Scientist: The target is the serine/threonine-protein phosphatase 2A 65 kDa regulatory subunit A alpha isoform-like protein from Aphidius gifuensis.

Target sequence: MSLRLNSIKKLLTIALALGAERTCSELMPFLTETIYNGDEVQLALAEQLGTFTPLVGRLDHVYCLLPPLEALATVDETVVRDKAVESLRNLASQHSPAYREDHFVPLVQRLTSGD

Starting nanobody, numbered sequentially rather than by an antibody scheme: EVQLVESGGGLVQAGGSLRLSCVASGITLSGLYLAWYRQPPGNERDWVATIYYTFTTYADSVKGRFTVSRDNAKNTLYLQMNSLEPEDTATYYCWDYRNRIWGQGTLVTVSS

Structure prediction before any mutation:
């Protein structure tokens, strides 16, 4: 049920060991569906996911990081929401305007309609 | 009762196309992480594609040929399969990550 904080701090290492395909098909859905762990785990997730982009090495798979960040941007704890939004902005800044239009703009629209 | 029901499978020639459907009852698909998996004869289930809102990801073996989509009004998940190859022969399943539910599967046979 709950994620351990130490495991969250190793998410990049776990993602690299799984490879891009399993990170997107297994790890990211798992994280998205389990975000309701305690506030400290949520904050660690929001921080760690924002660090994945160039380190994962597959830019075409990097957008699979967006679903768990979107979920974290809607939780009750303001510190977690702020960190998730910061991480989303960091990821968006690393991508072309066309990529932002295709993937980030719809996410922002969902956040404004759901919040 | 919660159910996922796949349909649209059949026999098709290599190079052809099929569209699979997965209709949900007892749950609403909107907002869920959903996937297509396939099980070739005598093998394990392999991941094919995943969708969450507008985010889609694909296995390398199907990228560029398959498209996953969802129609929330019809509570239905789709898989458009183009340029089919004999290696695509499998039973195709839809998967709900949150509720951990499989459909019954629909058989796709691609003849050479």

Colleague: All structures and outcomes here are computed predictions, not experimental measurements.

Scientist: If the binder takes T56→I and T57→N in CDR2, does it lose grip on the target?

Colleague: No, its predicted grip tightens. Position 56 keeps its backbone hydrogen bond to target Y63, and position 57 still rests against that tyrosine. These unchanged contacts don't explain the gain, and neither substitution can be credited alone. Both enter the parent sequence, the best design so far.

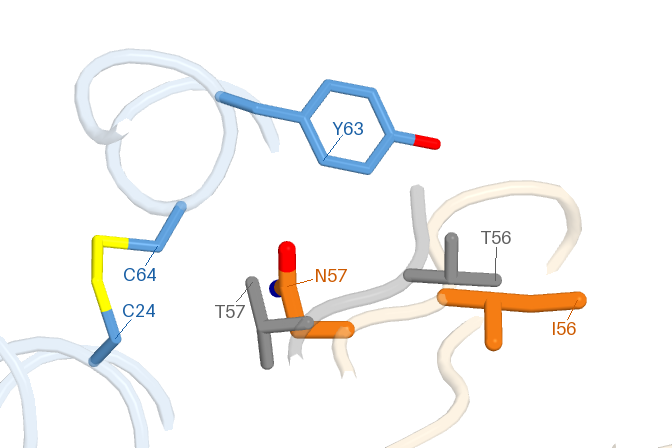
T56→I and T57→N near target C24, Y63 and C64, with old side chains gray, new ones orange and target residues blue. Here and below, any dashes link polar atoms that lie close in one sampled model; the text counts only contacts that most of the models share.

Scientist: Relative to the parent sequence, would N57→I be expected to raise or lower binding?

Colleague: Lower it sharply, most likely. N57 lies against target Y63, while the isoleucine variant has no reliable docked position. Isoleucine branches close to the backbone and lacks a polar group, which may suit this spot poorly. N57 stays.

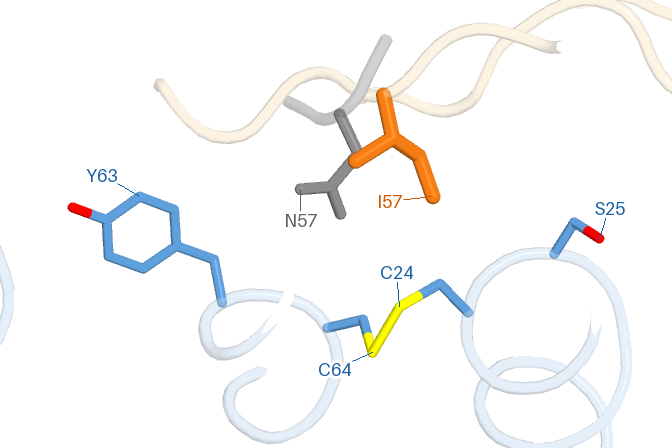
N57→I with target C24, S25, Y63 and C64.

Scientist: How would binding shift with F55→Y, also in CDR2?

Colleague: It would probably strengthen. Phenylalanine sits against target Y63, L66, P67 and L107. Tyrosine keeps the first three and hydrogen-bonds to target E70 and R110. Its hydroxyl can both donate and accept, which likely suits the charged rim of this hydrophobic patch. Y55 joins the parent sequence.

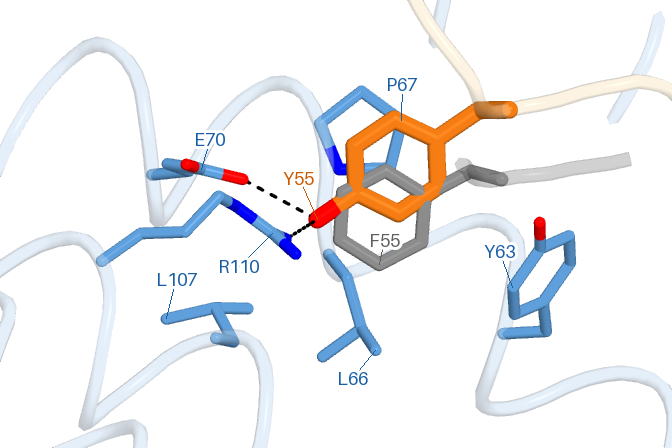
F55→Y among target Y63, L66, P67, E70, L107 and R110.

Scientist: Would Y33→F in CDR1, together with R100→T in CDR3, loosen the grip?

Colleague: Yes, drastically in the prediction, and no convincing complex emerges. Binder Y33 lies across target P29, T32, E33 and P67, with a backbone hydrogen bond to E33, whereas binder R100 only grazes target M1 and F30. Losing the hydroxyl at so central a position could matter, but the effects can't be separated. Neither is kept.

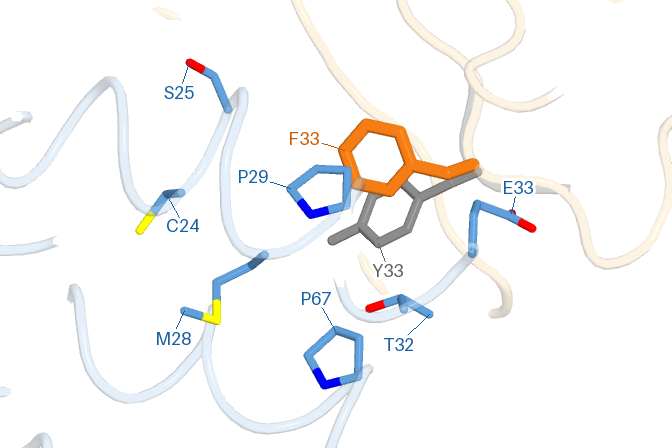
Y33→F, overlaid on the earlier design's pose, near target P29, T32, E33 and P67.

Scientist: Should we expect Y55→H to raise or lower binding?

Colleague: Lower it greatly, most likely. The model can no longer place the binder with confidence. Histidine is shorter and more polar, so it probably can't both cover target Y63, L66 and P67 and reach E70 and R110 as tyrosine does. Y55 remains.

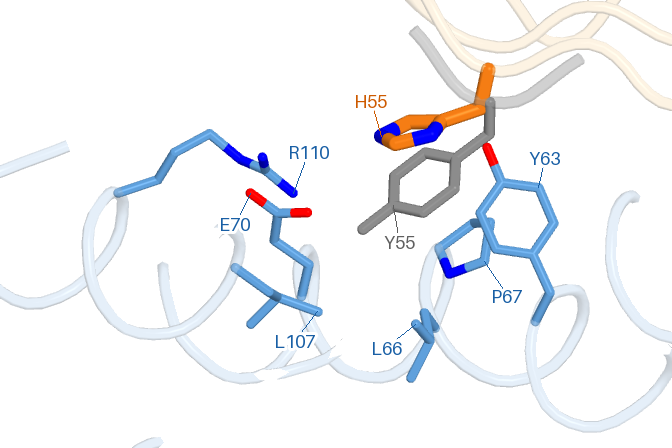
Y55→H, overlaid on the earlier design's pose, with target Y63, L66, P67, E70 and R110.

Scientist: What happens to binding with Y52→W in CDR2?

Colleague: It probably strengthens. Tyrosine contacts target T32 and P67, and tryptophan holds both while extending to A71. The broader ring plausibly buries more of the surface formed by these small side chains. W52 is carried forward.

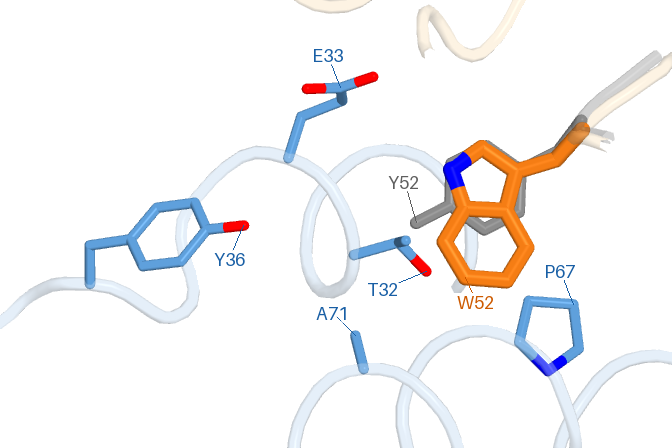
Y52→W beside target T32, P67 and A71.

Scientist: Would the binder lose grip with T54→S in the same loop?

Colleague: Yes, its predicted grip loosens greatly. Threonine only brushes target Y63 and R110, and serine has no consistent contact. So small a difference doesn't explain so large a drop. T54 stays.

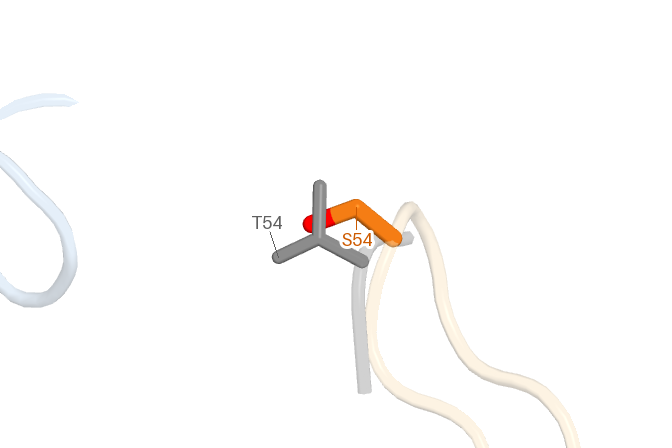
T54→S, with the old binder overlaid on the new pose and no target residue near enough to draw.

Scientist: Is Y33→K expected to raise or lower binding?

Colleague: Lower it steeply, most likely, leaving no dependable pose. Lysine might seem a partner for target E33, but it gives up the flat ring that covers target P29, T32 and P67. A flexible, charged chain is probably a poor replacement there. The parent sequence keeps Y33.

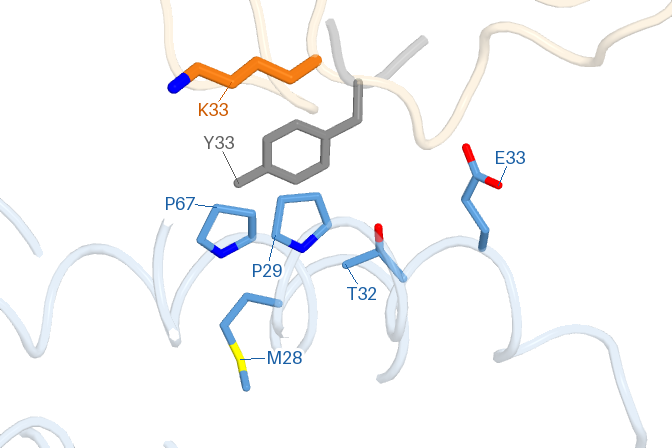
Y33→K with target P29, T32, E33 and P67.

Scientist: How would binding respond to W52→V?

Colleague: It would likely weaken a great deal, and the docking becomes uncertain. Valine is hydrophobic but presumably too short to span target T32, P67 and A71 as tryptophan does. With tyrosine falling between them, size appears to count here. W52 is retained.

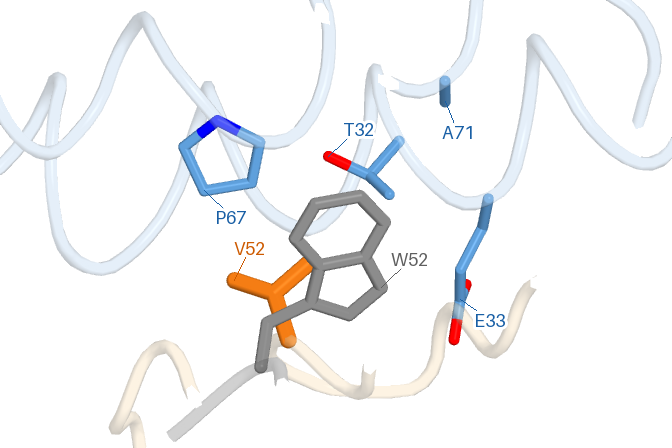
W52→V near target T32, P67 and A71.

Scientist: Would A59→F in CDR2 cost the binder any grip?

Colleague: No, its predicted grip stays about the same. Alanine hardly reaches target E21, while phenylalanine lies against it. A nonpolar ring probably gains little from touching a charged side chain. A59 stays.

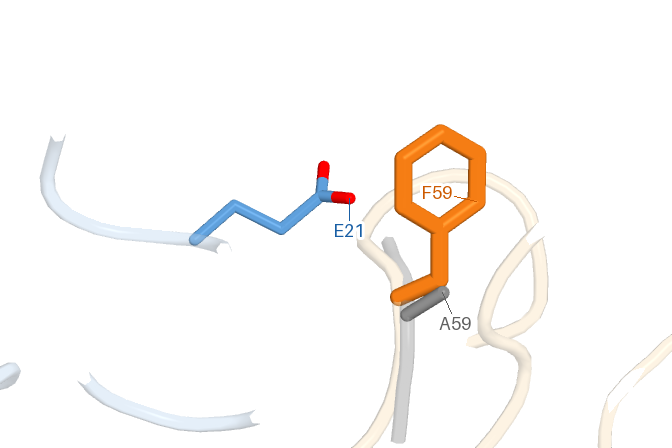
A59→F beside target E21.

Scientist: Would L32→F in CDR1 push expected binding up or down?

Colleague: Far down, most likely, with no trustworthy binding arrangement. Leucine makes only glancing contact with target E33, so lost contacts don't account for it. The bulkier ring might disturb the loop carrying binder Y33. L32 is kept.

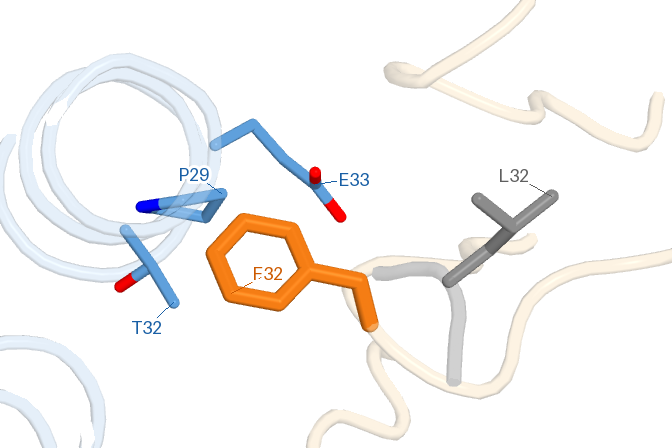
L32→F, overlaid on the earlier design's pose, near target P29, T32 and E33.

Scientist: How would binding shift if the binder took on N57→W?

Colleague: It would likely weaken. Asparagine contacts only target Y63. Tryptophan adds C24, C64 and P67, plus a hydrogen bond to the C24 backbone. Meanwhile binder Y33 gains a hydrogen bond to target T32 but loses both its packing and its backbone hydrogen bond with target E33. The large ring may shift the binder, so that local gains cost more elsewhere. N57 remains.

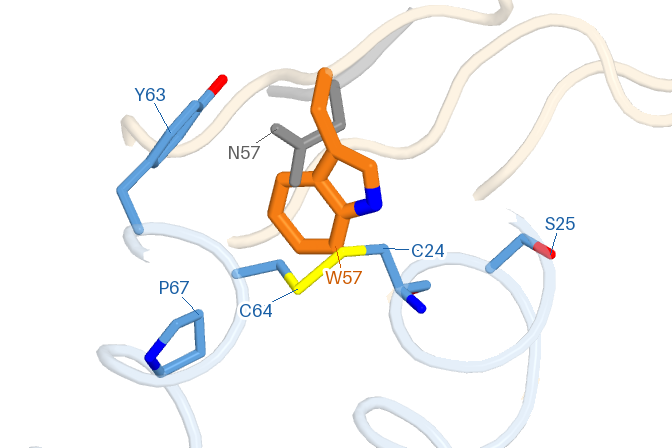
N57→W among target C24, Y63, C64 and P67.

Scientist: Would S30→D in CDR1, combined with T54→S, loosen the grip?

Colleague: No, the predicted grip is roughly unchanged. Position 30 has no stable target contact before or after, while S54 now makes a backbone hydrogen bond to target Y63, which T54 only skims. T54→S alone fares much worse, so the aspartate may compensate indirectly, though its contacts don't show how. Neither is adopted.

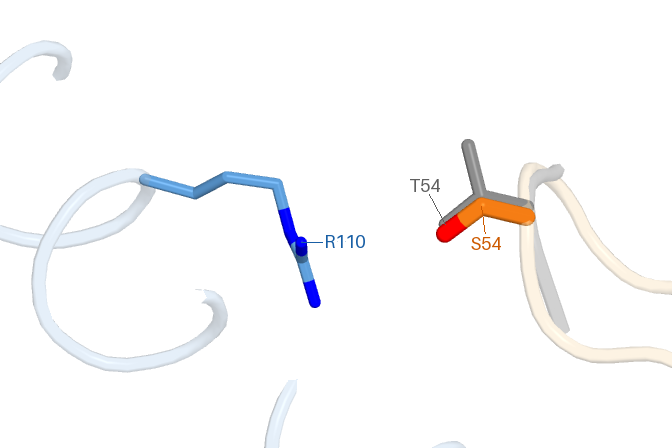
T54→S in the paired variant, with target R110.

Scientist: Are Y55→F and N57→T together expected to raise or lower binding?

Colleague: Lower it heavily, most likely, and the model settles on no credible pose. Both restore starting residues. Phenylalanine lacks the hydroxyl for target E70 and R110, and threonine puts a branched side chain back beside target Y63. That agrees with earlier rounds, but the loss can't be apportioned. The parent sequence is unchanged.

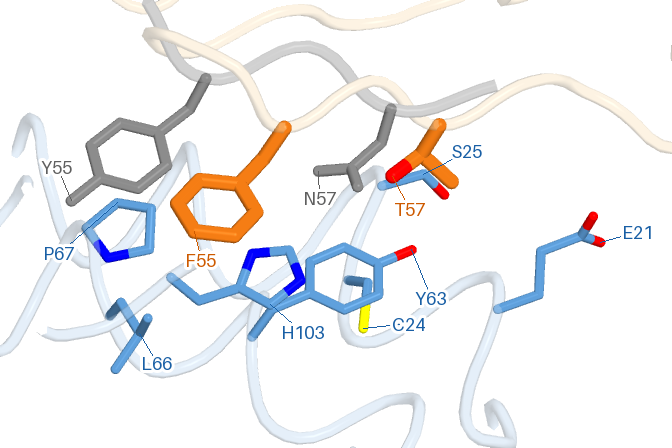
Y55→F and N57→T with target C24, Y63, L66 and P67.

Scientist: What does I56→F do to binding?

Colleague: It probably leaves it about where it is. Both side chains make only marginal contact with target Y63, so the ring seems to find no extra surface to cover. I56 stays.

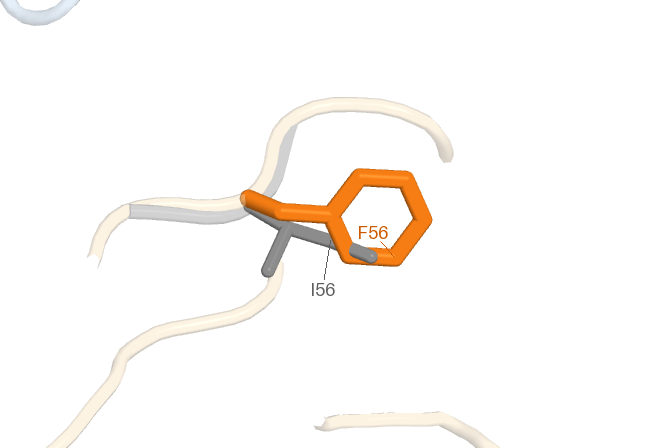
I56→F, with no target residue close enough to draw.

Scientist: Would the binder lose grip with Y33→H and A59→I?

Colleague: Yes, its modelled grip loosens severely, and its placement becomes unreliable. Histidine offers a smaller ring to target P29, T32, E33 and P67, while isoleucine replaces an alanine that scarcely meets target E21. Since position 59 tolerates phenylalanine, histidine is the likelier cause, but neither is tested alone. Both are dropped.

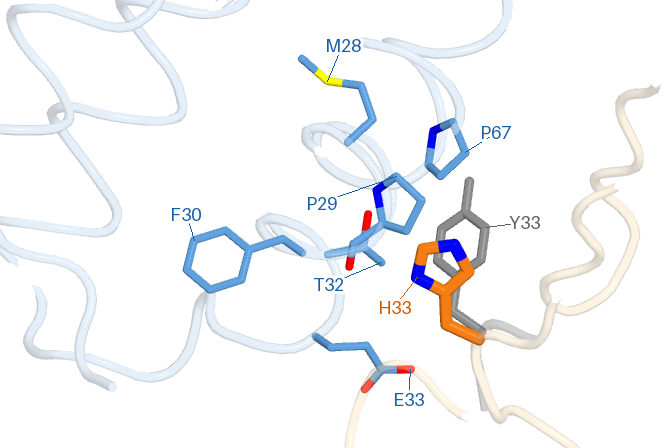
Y33→H, overlaid on the earlier design's pose, with target P29, T32, E33 and P67.

Scientist: Which design comes out best overall?

Colleague: The one carrying Y52→W, F55→Y, T56→I and T57→N. It is predicted to bind far better than the start, with moderate confidence in its interface.

Final sequence: EVQLVESGGGLVQAGGSLRLSCVASGITLSGLYLAWYRQPPGNERDWVATIWYTYINYADSVKGRFTVSRDNAKNTLYLQMNSLEPEDTATYYCWDYRNRIWGQGTLVTVSS

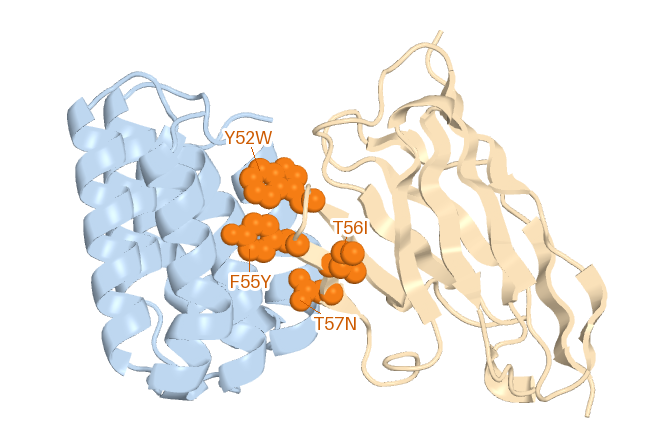
The final complex, with the target pale blue, the binder pale orange and side chains that differ from the start as orange spheres.

Scientist: So what does this target want from a binder?

Colleague: The predictions favor three large aromatic side chains gathered around P67 on the target's helical surface. Binder Y33 also covers target P29, T32 and E33, W52 spans T32 and A71, and Y55 lies on Y63 and L66 while hydrogen-bonding to E70 and R110. Beside target Y63, asparagine is the preferred residue among those tried at binder position 57.

Further modelled contacts come from positions never varied. Framework W47 rests on target E21 and S25, CDR3's Y97 contacts P29 and hydrogen-bonds to the S25 backbone, and R98 forms a salt bridge with E33.

The predictions argue against smaller or charged replacements for the three aromatics, isoleucine or tryptophan at 57, phenylalanine at 32, and serine alone at 54. Phenylalanine at 56 or 59 brings no expected gain. Added bulk looks useful where it extends an existing patch without disturbing the contacts around it.